Design review: a 68-residue minibinder against a bacterial iron-transport protein

The target is a protein implicated in iron transport, from Bacteria; the sequence used here may be one domain of it.

Target sequence: MDDFDKDANKILEQLSHFFENFWADTDVDLFEDCLIVILPDGLQYLINKHGPTHQIWISSPFTGGHHFKQKQDTWIHTRTNEQLEHFLQHEKNNHAS

Starting binder sequence: SEEEELKERVLEEVLETLDREGSPFYLEVGFNVALRKGVSAKTAYELLKSSPKFNEKKDELIAAYLNQ

This is the structural model for those sequences.
Amino acid sequence: MDDFDKDANKILEQLSHFFENFWADTDVDLFEDCLIVILPDGLQYLINKHGPTHQIWISSPFTGGHHFKQKQDTWIHTRTNEQLEHFLQHEKNNHAS
Amino acid sequence: SEEEELKERVLEEVLETLDREGSPFYLEVGFNVALRKGVSAKTAYELLKSSPKFNEKKDELIAAYLNQ
Repeated sequence: MDDFDKDANKILEQLSHFFENFWADTDVDLFEDCLIVILPDGLQYLINKHGPTHQIWISSPFTGGHHFKQKQDTWIHTRTNEQLEHFLQHEKNNHAS
Repeated sequence: SEEEELKERVLEEVLETLDREGSPFYLEVGFNVALRKGVSAKTAYELLKSSPKFNEKKDELIAAYLNQ
């Protein structure tokens, strides 16, 4: 298992806990290389590992596709430089009830 | 069986959509089609992961993305 796989698995697990603990009534399924979250209204997030690019890809039902690359201990949006955790907090603040 | 026919229709629509759109979000396409047809996330994941045609299309989309 390479360092990307190990670090990406860790972030997928952390994100599953974020949805379970902070986004009420979500249905969270964690698989080997992706995380599926079904929102209460049936919309879904897909978060997957993209091994060839060493990135985490997030498909938001509200804002579309987002790509994050690792910088040291953080995951940074490839186009906006936003941290992954801040991105998800903004998604929740804007779209969760 | 009806279940196997449904899975086949899911896979067909996924591959057709990926061919038409060339989306780098190949799993999103797969899960959206599956959800729309009433296939669970677990069943969809297993179907797509085990499909040689889906994996070949995935590899093509990845290669196209990396060559941009």

Structures and outcomes alike are computed: a structure prediction model, not a laboratory assay, decides how each change is judged, and whether any of these designs really binds is unknown. Each step is compared with the parent, meaning the best design so far.

Step 1 is L27→K, in helix 2 of the binder. Modeling suggests that, upon L27→K, the binder loses affinity for the target. In the parent, L27 lies against C34, L46 and N48 of the target, a mostly nonpolar patch on its strands. With lysine there, the model no longer places the side chain reliably, so no replacement contacts can be read. A likely reason is that a charged side chain is poorly suited to a spot where leucine was touching C34 and L46. The parent remains the starting design.

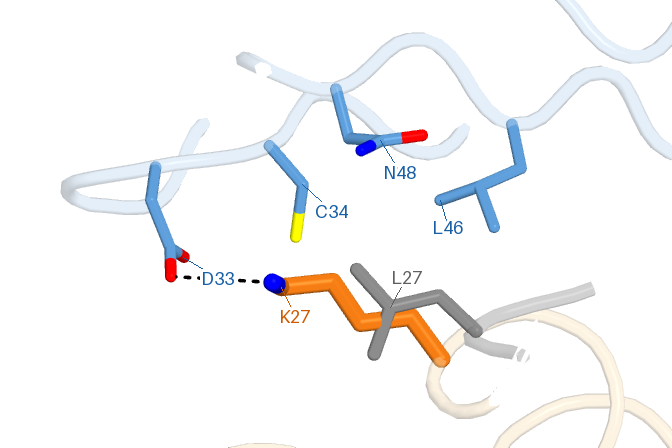
L27→K in close-up, with the old side chain in gray, the new one in orange and target residues D33, C34, L46 and N48 in blue. Only one of the repeated predictions is pictured each time, with dashes for its possible hydrogen bonds; the text counts only contacts that most of the models share.

Step 2 keeps to the same position with L27→I. The predicted verdict on L27→I is reduced binding. The contacts at stake are again those of the parent's leucine with the target's C34, L46 and N48, and again the new side chain has no dependable position in the model. Isoleucine is as greasy as leucine and about the same size, but it branches closer to the backbone. Hydrophobicity alone therefore seems not to be enough here, and the shape of leucine may matter too. The starting design stays the parent.

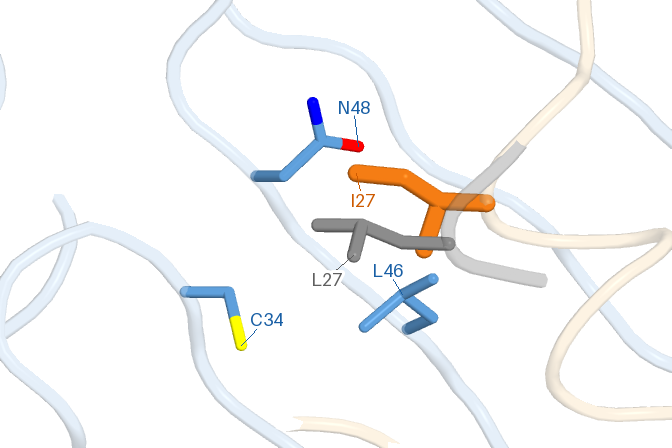
L27→I in close-up, with target residues C34, L46 and N48.

Step 3 moves to helix 4 of the binder with I62→L. Our calculations indicate that I62→L is neutral toward complex formation with the target. The parent's I62 touches H50 and P52 of the target; L62 keeps H50 but gives up P52. Elsewhere, the binder's Y65 no longer packs against the target's H67, though its other contacts remain. Swapping one aliphatic side chain for another of similar size changes little chemically, which fits the flat result. The change is not carried forward.

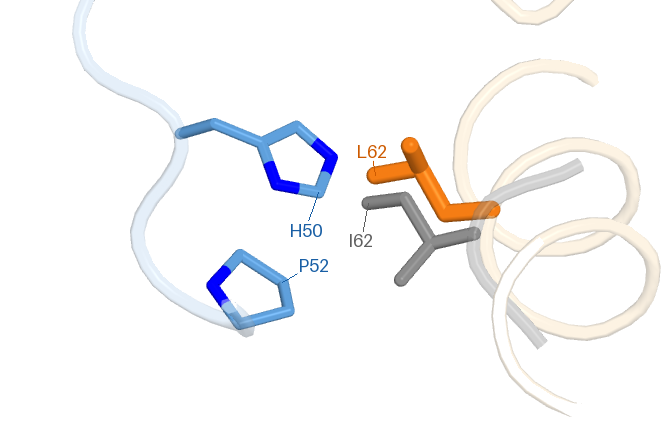
I62→L in close-up, beside target residues H50 and P52.

Step 4 is L35→Q, toward the end of helix 2. Following L35→Q, the target is predicted to be bound as well as by the parent. The parent's L35 makes only a marginal contact with the target's Q44, so there is little to lose. The glutamine side chain forms a hydrogen bond to the backbone of the target's G42, while Y65 of the binder again loses its packing on H67. The gain and the loss may roughly cancel. The starting design remains the parent.

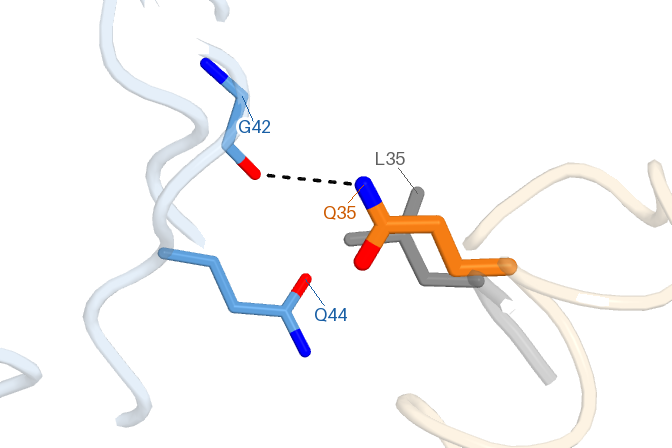
L35→Q in close-up, with target residues G42 and Q44.

Step 5 tries L35→R at the same place. The predicted verdict on L35→R is unchanged binding. Arginine does more locally than leucine did: it hydrogen-bonds to the target's Q44 and rests against it. The rest of the interface pays, however. The binder's L27 loses L46, N32 loses its hydrogen bond to Q44, and I62 loses H50. A long, charged side chain can reach a polar neighbor, but here the new contacts may only make up for those that go. The parent is unchanged.

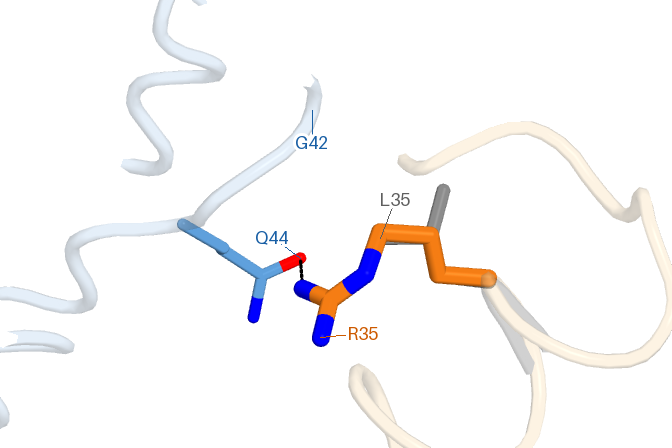
L35→R in close-up, with target residues G42 and Q44.

Step 6 returns to helix 2's L27 with L27→H. Our calculations indicate that L27→H disfavors complex formation with the target. As before, the parent's leucine covers C34, L46 and N48 of the target, and the histidine that replaces it cannot be placed with confidence. Histidine is polar and ringed, so it offers neither the greasy surface nor the shape of leucine. Lysine, isoleucine and histidine thus all fare worse than leucine here in the predictions. The starting design is still the parent.

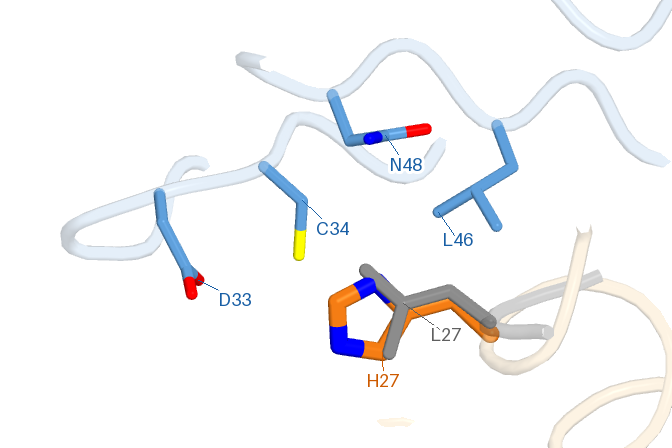
L27→H in close-up, with target residues D33, C34, L46 and N48.

Step 7 is F31→Q, one helical turn along from L27 in the binder. Modeling suggests that, upon F31→Q, the binder loses affinity for the target. The parent's phenylalanine packs on I36 and L46, two aliphatic residues on the target's strands. The glutamine has no trustworthy position in the model, so its contacts are unknown. The probable reason is polarity: an amide is a poor substitute for a large aromatic ring against isoleucine and leucine. The change is dropped.

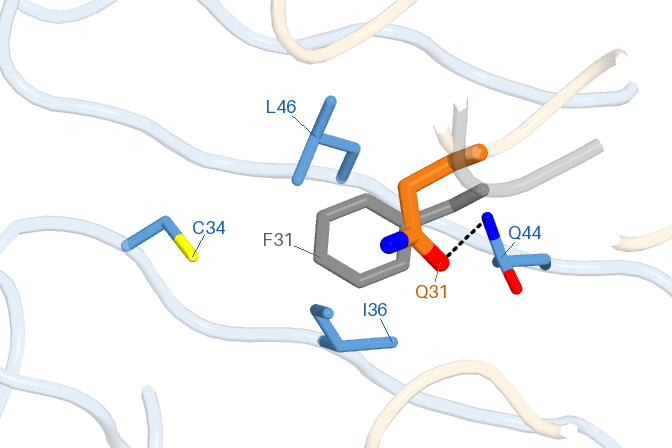
F31→Q in close-up, with target residues C34, I36, Q44 and L46.

Step 8 is K42→W, near the start of helix 3 in the binder. Following K42→W, the target is predicted to be bound better than by the parent. Both side chains pack on the same residue, F31 of the target, which sits in a loop. Tryptophan brings a broad aromatic surface to that phenylalanine, where lysine has only a flexible chain ending in a charge, and this is the likely source of the gain. It comes despite losses elsewhere in the binder: L27 no longer packs on L46, E28 loses its hydrogen bond to S59, and I62 loses H50. K42→W is carried forward, and the design containing W42 is the new parent.

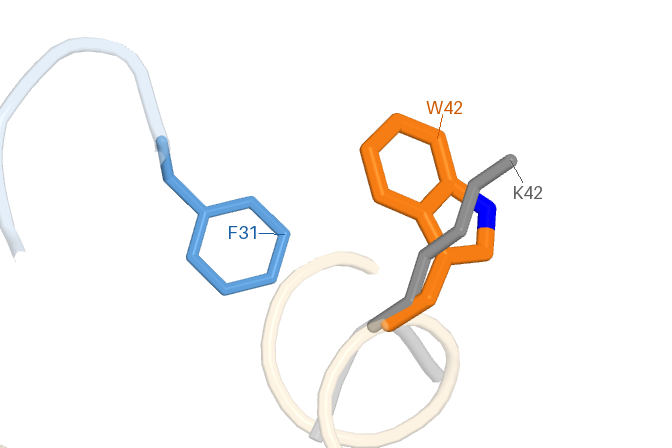
K42→W in close-up, with target residue F31.

Step 9 goes back to position 35 with L35→N, now alongside W42. The predicted verdict on L35→N is strongly reduced binding. In this parent, L35 packs on the target's I38, a contact it did not have in the starting design. Asparagine gives that up and only grazes G42 and Q44. Being short and polar, it probably cannot replace leucine against an isoleucine. The W42 design remains the parent.

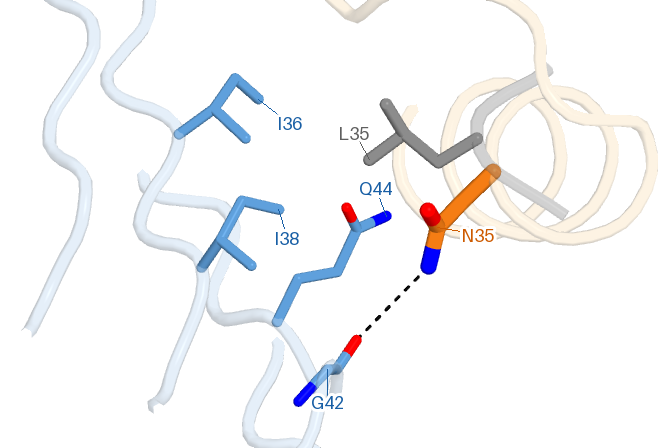
L35→N in close-up, with target residues I36, I38, G42 and Q44.

Step 10 is L35→F. Our calculations indicate that L35→F strongly disfavors complex formation with the target. The contact list alone would not suggest this. Phenylalanine packs on the target's I36 and Q44 in place of I38, and the binder's E28 regains its hydrogen bond to S59. The larger, rigid ring may not fit the space that leucine fills, but the contacts do not show this directly. The parent is unchanged.

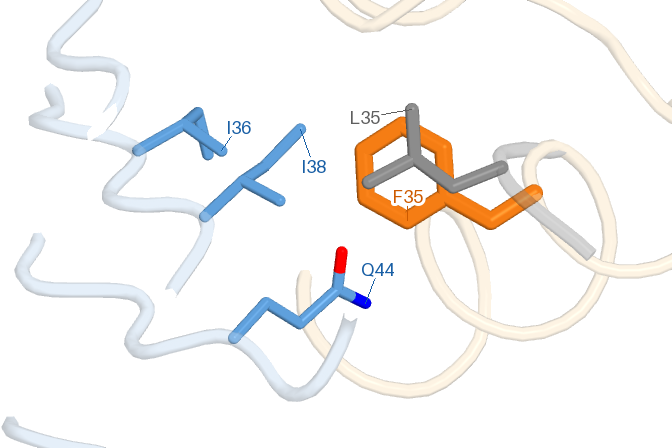
L35→F in close-up, with target residues I36, I38 and Q44.

Step 11 repeats L35→Q, this time in the W42 parent. Modeling suggests that, upon L35→Q, the binder now loses affinity for the target. The glutamine side chain makes the same hydrogen bond to the backbone of the target's G42 as it did in the starting design. E28 also regains its hydrogen bond to S59, and A41 of the binder packs on the target's F31. What differs is the leucine being replaced, which here packs on I38 instead of barely meeting Q44. Losing that nonpolar contact may be why the same change is no longer neutral. The W42 design stays the parent.

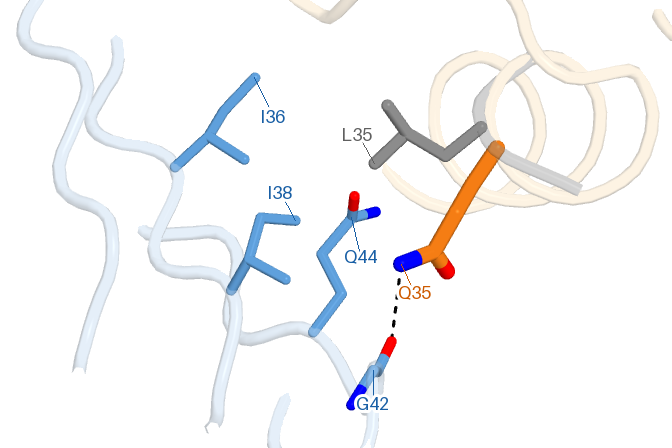
L35→Q in the W42 design, in close-up with target residues I36, I38, G42 and Q44.

Step 12 is N32→E, in the middle of helix 2. Following N32→E, the target is predicted to be bound far worse than by the parent. The parent's N32 makes a hydrogen bond to the target's Q44; E32 of the binder loses it and has only a fleeting contact with the same residue. Glutamate is longer than asparagine and swaps a neutral amide for a negative charge, so it is plausibly a poorer match for the amide of Q44. The change is not kept.

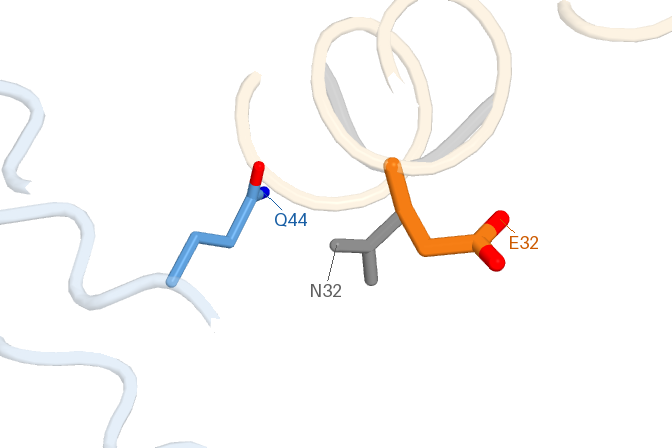
N32→E in close-up, with target residue Q44.

Step 13 is P24→L, in the loop leading into helix 2 of the binder. The predicted verdict on P24→L is strongly reduced binding. In the parent, P24 packs on W57, a tryptophan on one of the target's strands. The model gives no clear position for the leucine. Both residues are nonpolar, so polarity does not account for the drop; proline's compact, rigid ring may suit both the loop and the flat face of a tryptophan better than a flexible leucine does. The parent stays as it was.

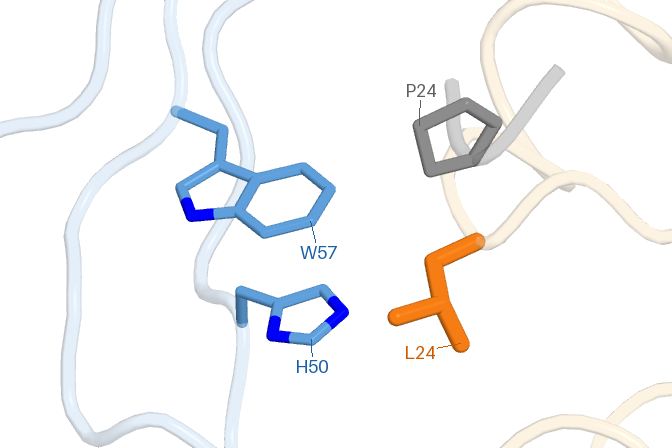
P24→L in close-up, with target residues H50 and W57.

Step 14 revisits position 31 with F31→L. Our calculations indicate that F31→L strongly disfavors complex formation with the target. In the W42 parent, the binder's F31 packs on C34, I36 and L46 of the target. Leucine is also hydrophobic, yet the model cannot settle on a position for it. Together with the loss seen for glutamine, this suggests that the site wants the size and aromatic ring of phenylalanine, and not just a greasy side chain. The W42 design is still the parent.

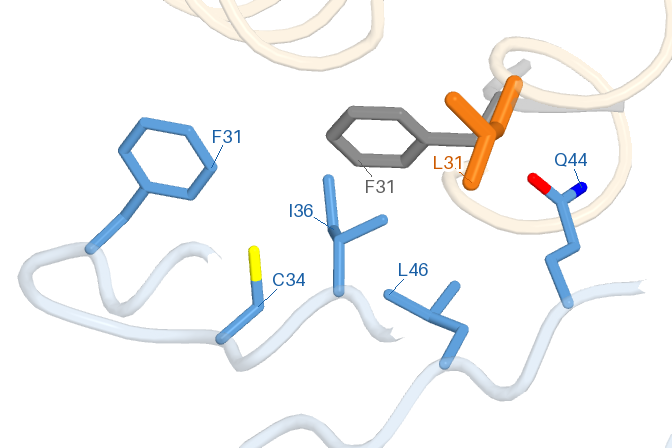
F31→L in close-up, with target residues F31, C34, I36, Q44 and L46.

Step 15 is I62→D, in helix 4. Modeling suggests that, upon I62→D, the binder gains much affinity for the target. The parent's I62 packs only on P52. D62 keeps that contact and adds a hydrogen bond to the target's H50, which isoleucine has no means of making. An acidic side chain is a natural partner for histidine, and this is the likeliest reason for the gain. Elsewhere, E28 regains its hydrogen bond to S59, and the binder's F31 now packs on the target's F31. I62→D is carried forward, so the new parent contains both W42 and D62.

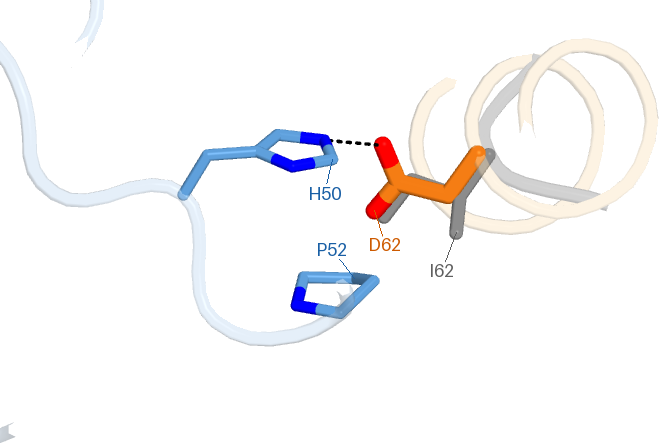
I62→D in close-up, with target residues H50 and P52.

Step 16 is A41→F, beside W42 in helix 3. Following A41→F, the target is predicted to be bound far worse than by the parent. The alanine makes only light contact with D29, F31 and I36 of the target. The phenylalanine that replaces it has no reliable position in the model. A small residue lying this close to the target probably leaves little room for a large ring. The parent keeps its alanine.

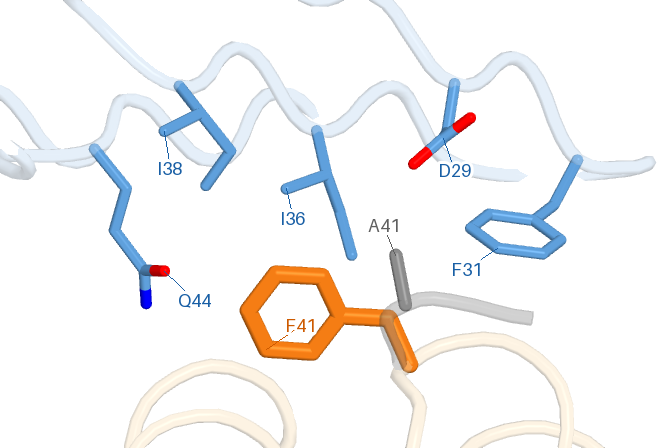
A41→F in close-up, with target residues D29, F31, I36, I38 and Q44.

Step 17 is Y65→Q, near the end of helix 4. The predicted verdict on Y65→Q is reduced binding. The parent's Y65 packs on T53, W57 and H67 of the target and hydrogen-bonds to H67. Glutamine holds on to W57 alone, and E28 of the binder loses its hydrogen bond to S59. Glutamine can form hydrogen bonds, but it lacks tyrosine's broad aromatic ring, which probably explains why it covers less of this surface. The change is not adopted.

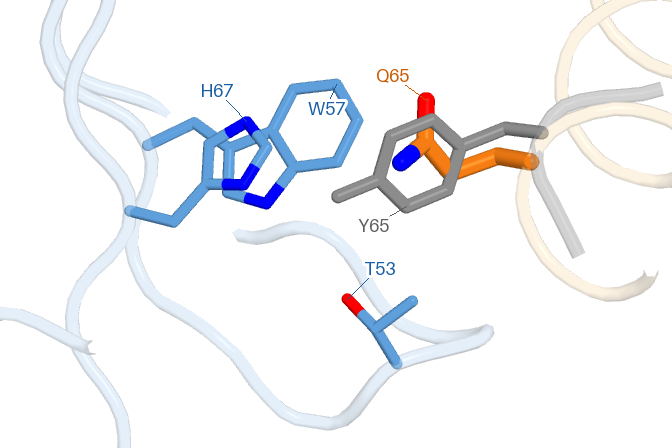
Y65→Q in close-up, with target residues T53, W57 and H67.

Step 18 is A41→L. Our calculations indicate that A41→L strongly disfavors complex formation with the target. Locally it looks like a gain, since leucine packs on the target's I36 and I38 where alanine only skims its neighbors. But the binder's F25 loses H67, and its F31 loses the target's F31. As with phenylalanine, the added bulk may be too much for this tight spot, disturbing contacts around it. The design with W42 and D62 remains the parent.

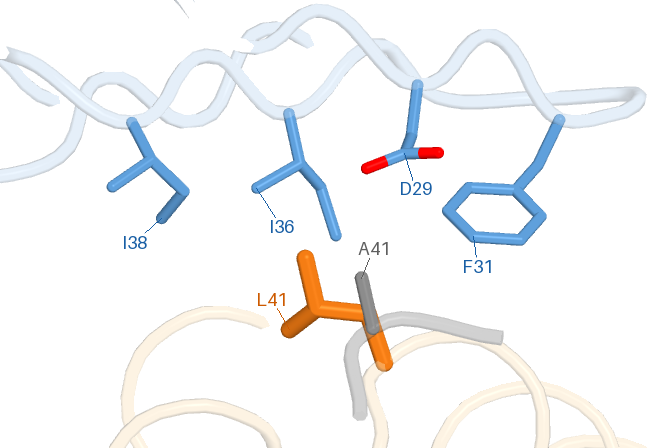
A41→L in close-up, with target residues D29, F31, I36 and I38.

Step 19 is K49→Y, toward the end of helix 3. Modeling suggests that, upon K49→Y, the binder loses affinity for the target. The parent's K49 forms a salt bridge with E32 and D33, two acidic residues in a target loop. Tyrosine still packs on D33 but has no positive charge to offer the pair. The binder's Y45 also loses its packing and hydrogen bond to D33, and its F31 loses the target's F31. The lost charge pairing is the simplest explanation. The parent is retained.

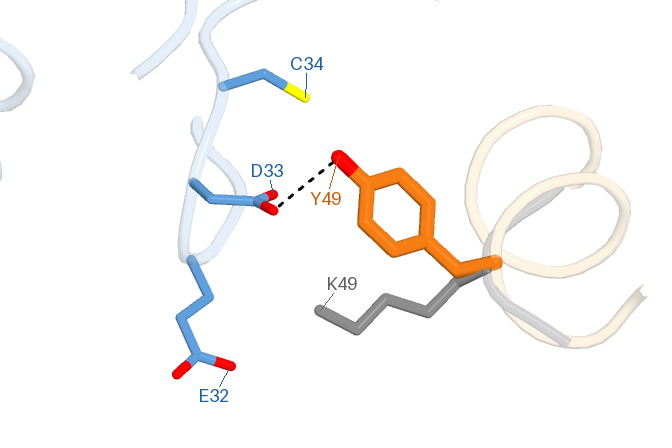
K49→Y in close-up, with target residues E32, D33 and C34.

The best design overall is therefore the starting sequence with K42→W/I62→D, predicted to bind far better than the start.

Final binder sequence: SEEEELKERVLEEVLETLDREGSPFYLEVGFNVALRKGVSAWTAYELLKSSPKFNEKKDELDAAYLNQ

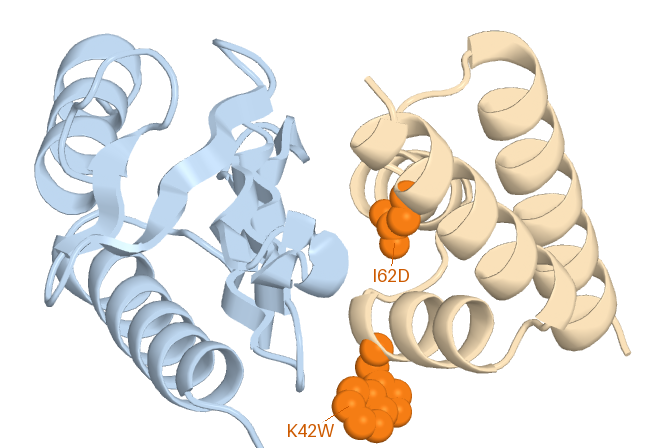
The whole final complex, with the target in pale blue, the binder in pale orange and the changed side chains, W42 and D62, as orange spheres.

What the predictions favor against this target is a nonpolar core with well-matched polar contacts around it. In the core, the binder's helix 2 faces the strand residues C34, I36, I38 and L46. Position 31 favors phenylalanine, since both a polar and a smaller aliphatic replacement fare worse. Position 27 favors leucine specifically: even isoleucine loses ground. Position 35 also favors leucine once W42 is present; glutamine and arginine were neutral in the starting design, but glutamine became unfavorable in the W42 design, where asparagine and phenylalanine were worse still. Position 41 is best left small, as both larger hydrophobic residues cost a great deal, even when one of them added contacts.

Around that core, the side chain should answer the target residue it meets. The target's F31 favors an aromatic partner, W42. H50 favors an acidic one, D62, though this was tested only with W42 in place. The acidic pair E32 and D33 favors the positive charge of K49, and Q44 favors the neutral amide of N32 over a glutamate. At the W57 side, P24 and Y65 are both worth keeping. F25, E28, Y45 and L66 also touch the target in the final model, but they were never varied, so their importance is untested.

The things to avoid are polar or charged replacements in the core, extra bulk at position 41, and loss of the positive charge at position 49. It is also unwise to judge a change by its own contacts alone: L35→F and A41→L both found new partners and were still predicted to be far worse. Nor does a neutral result necessarily carry over to a new parent, as L35→Q shows.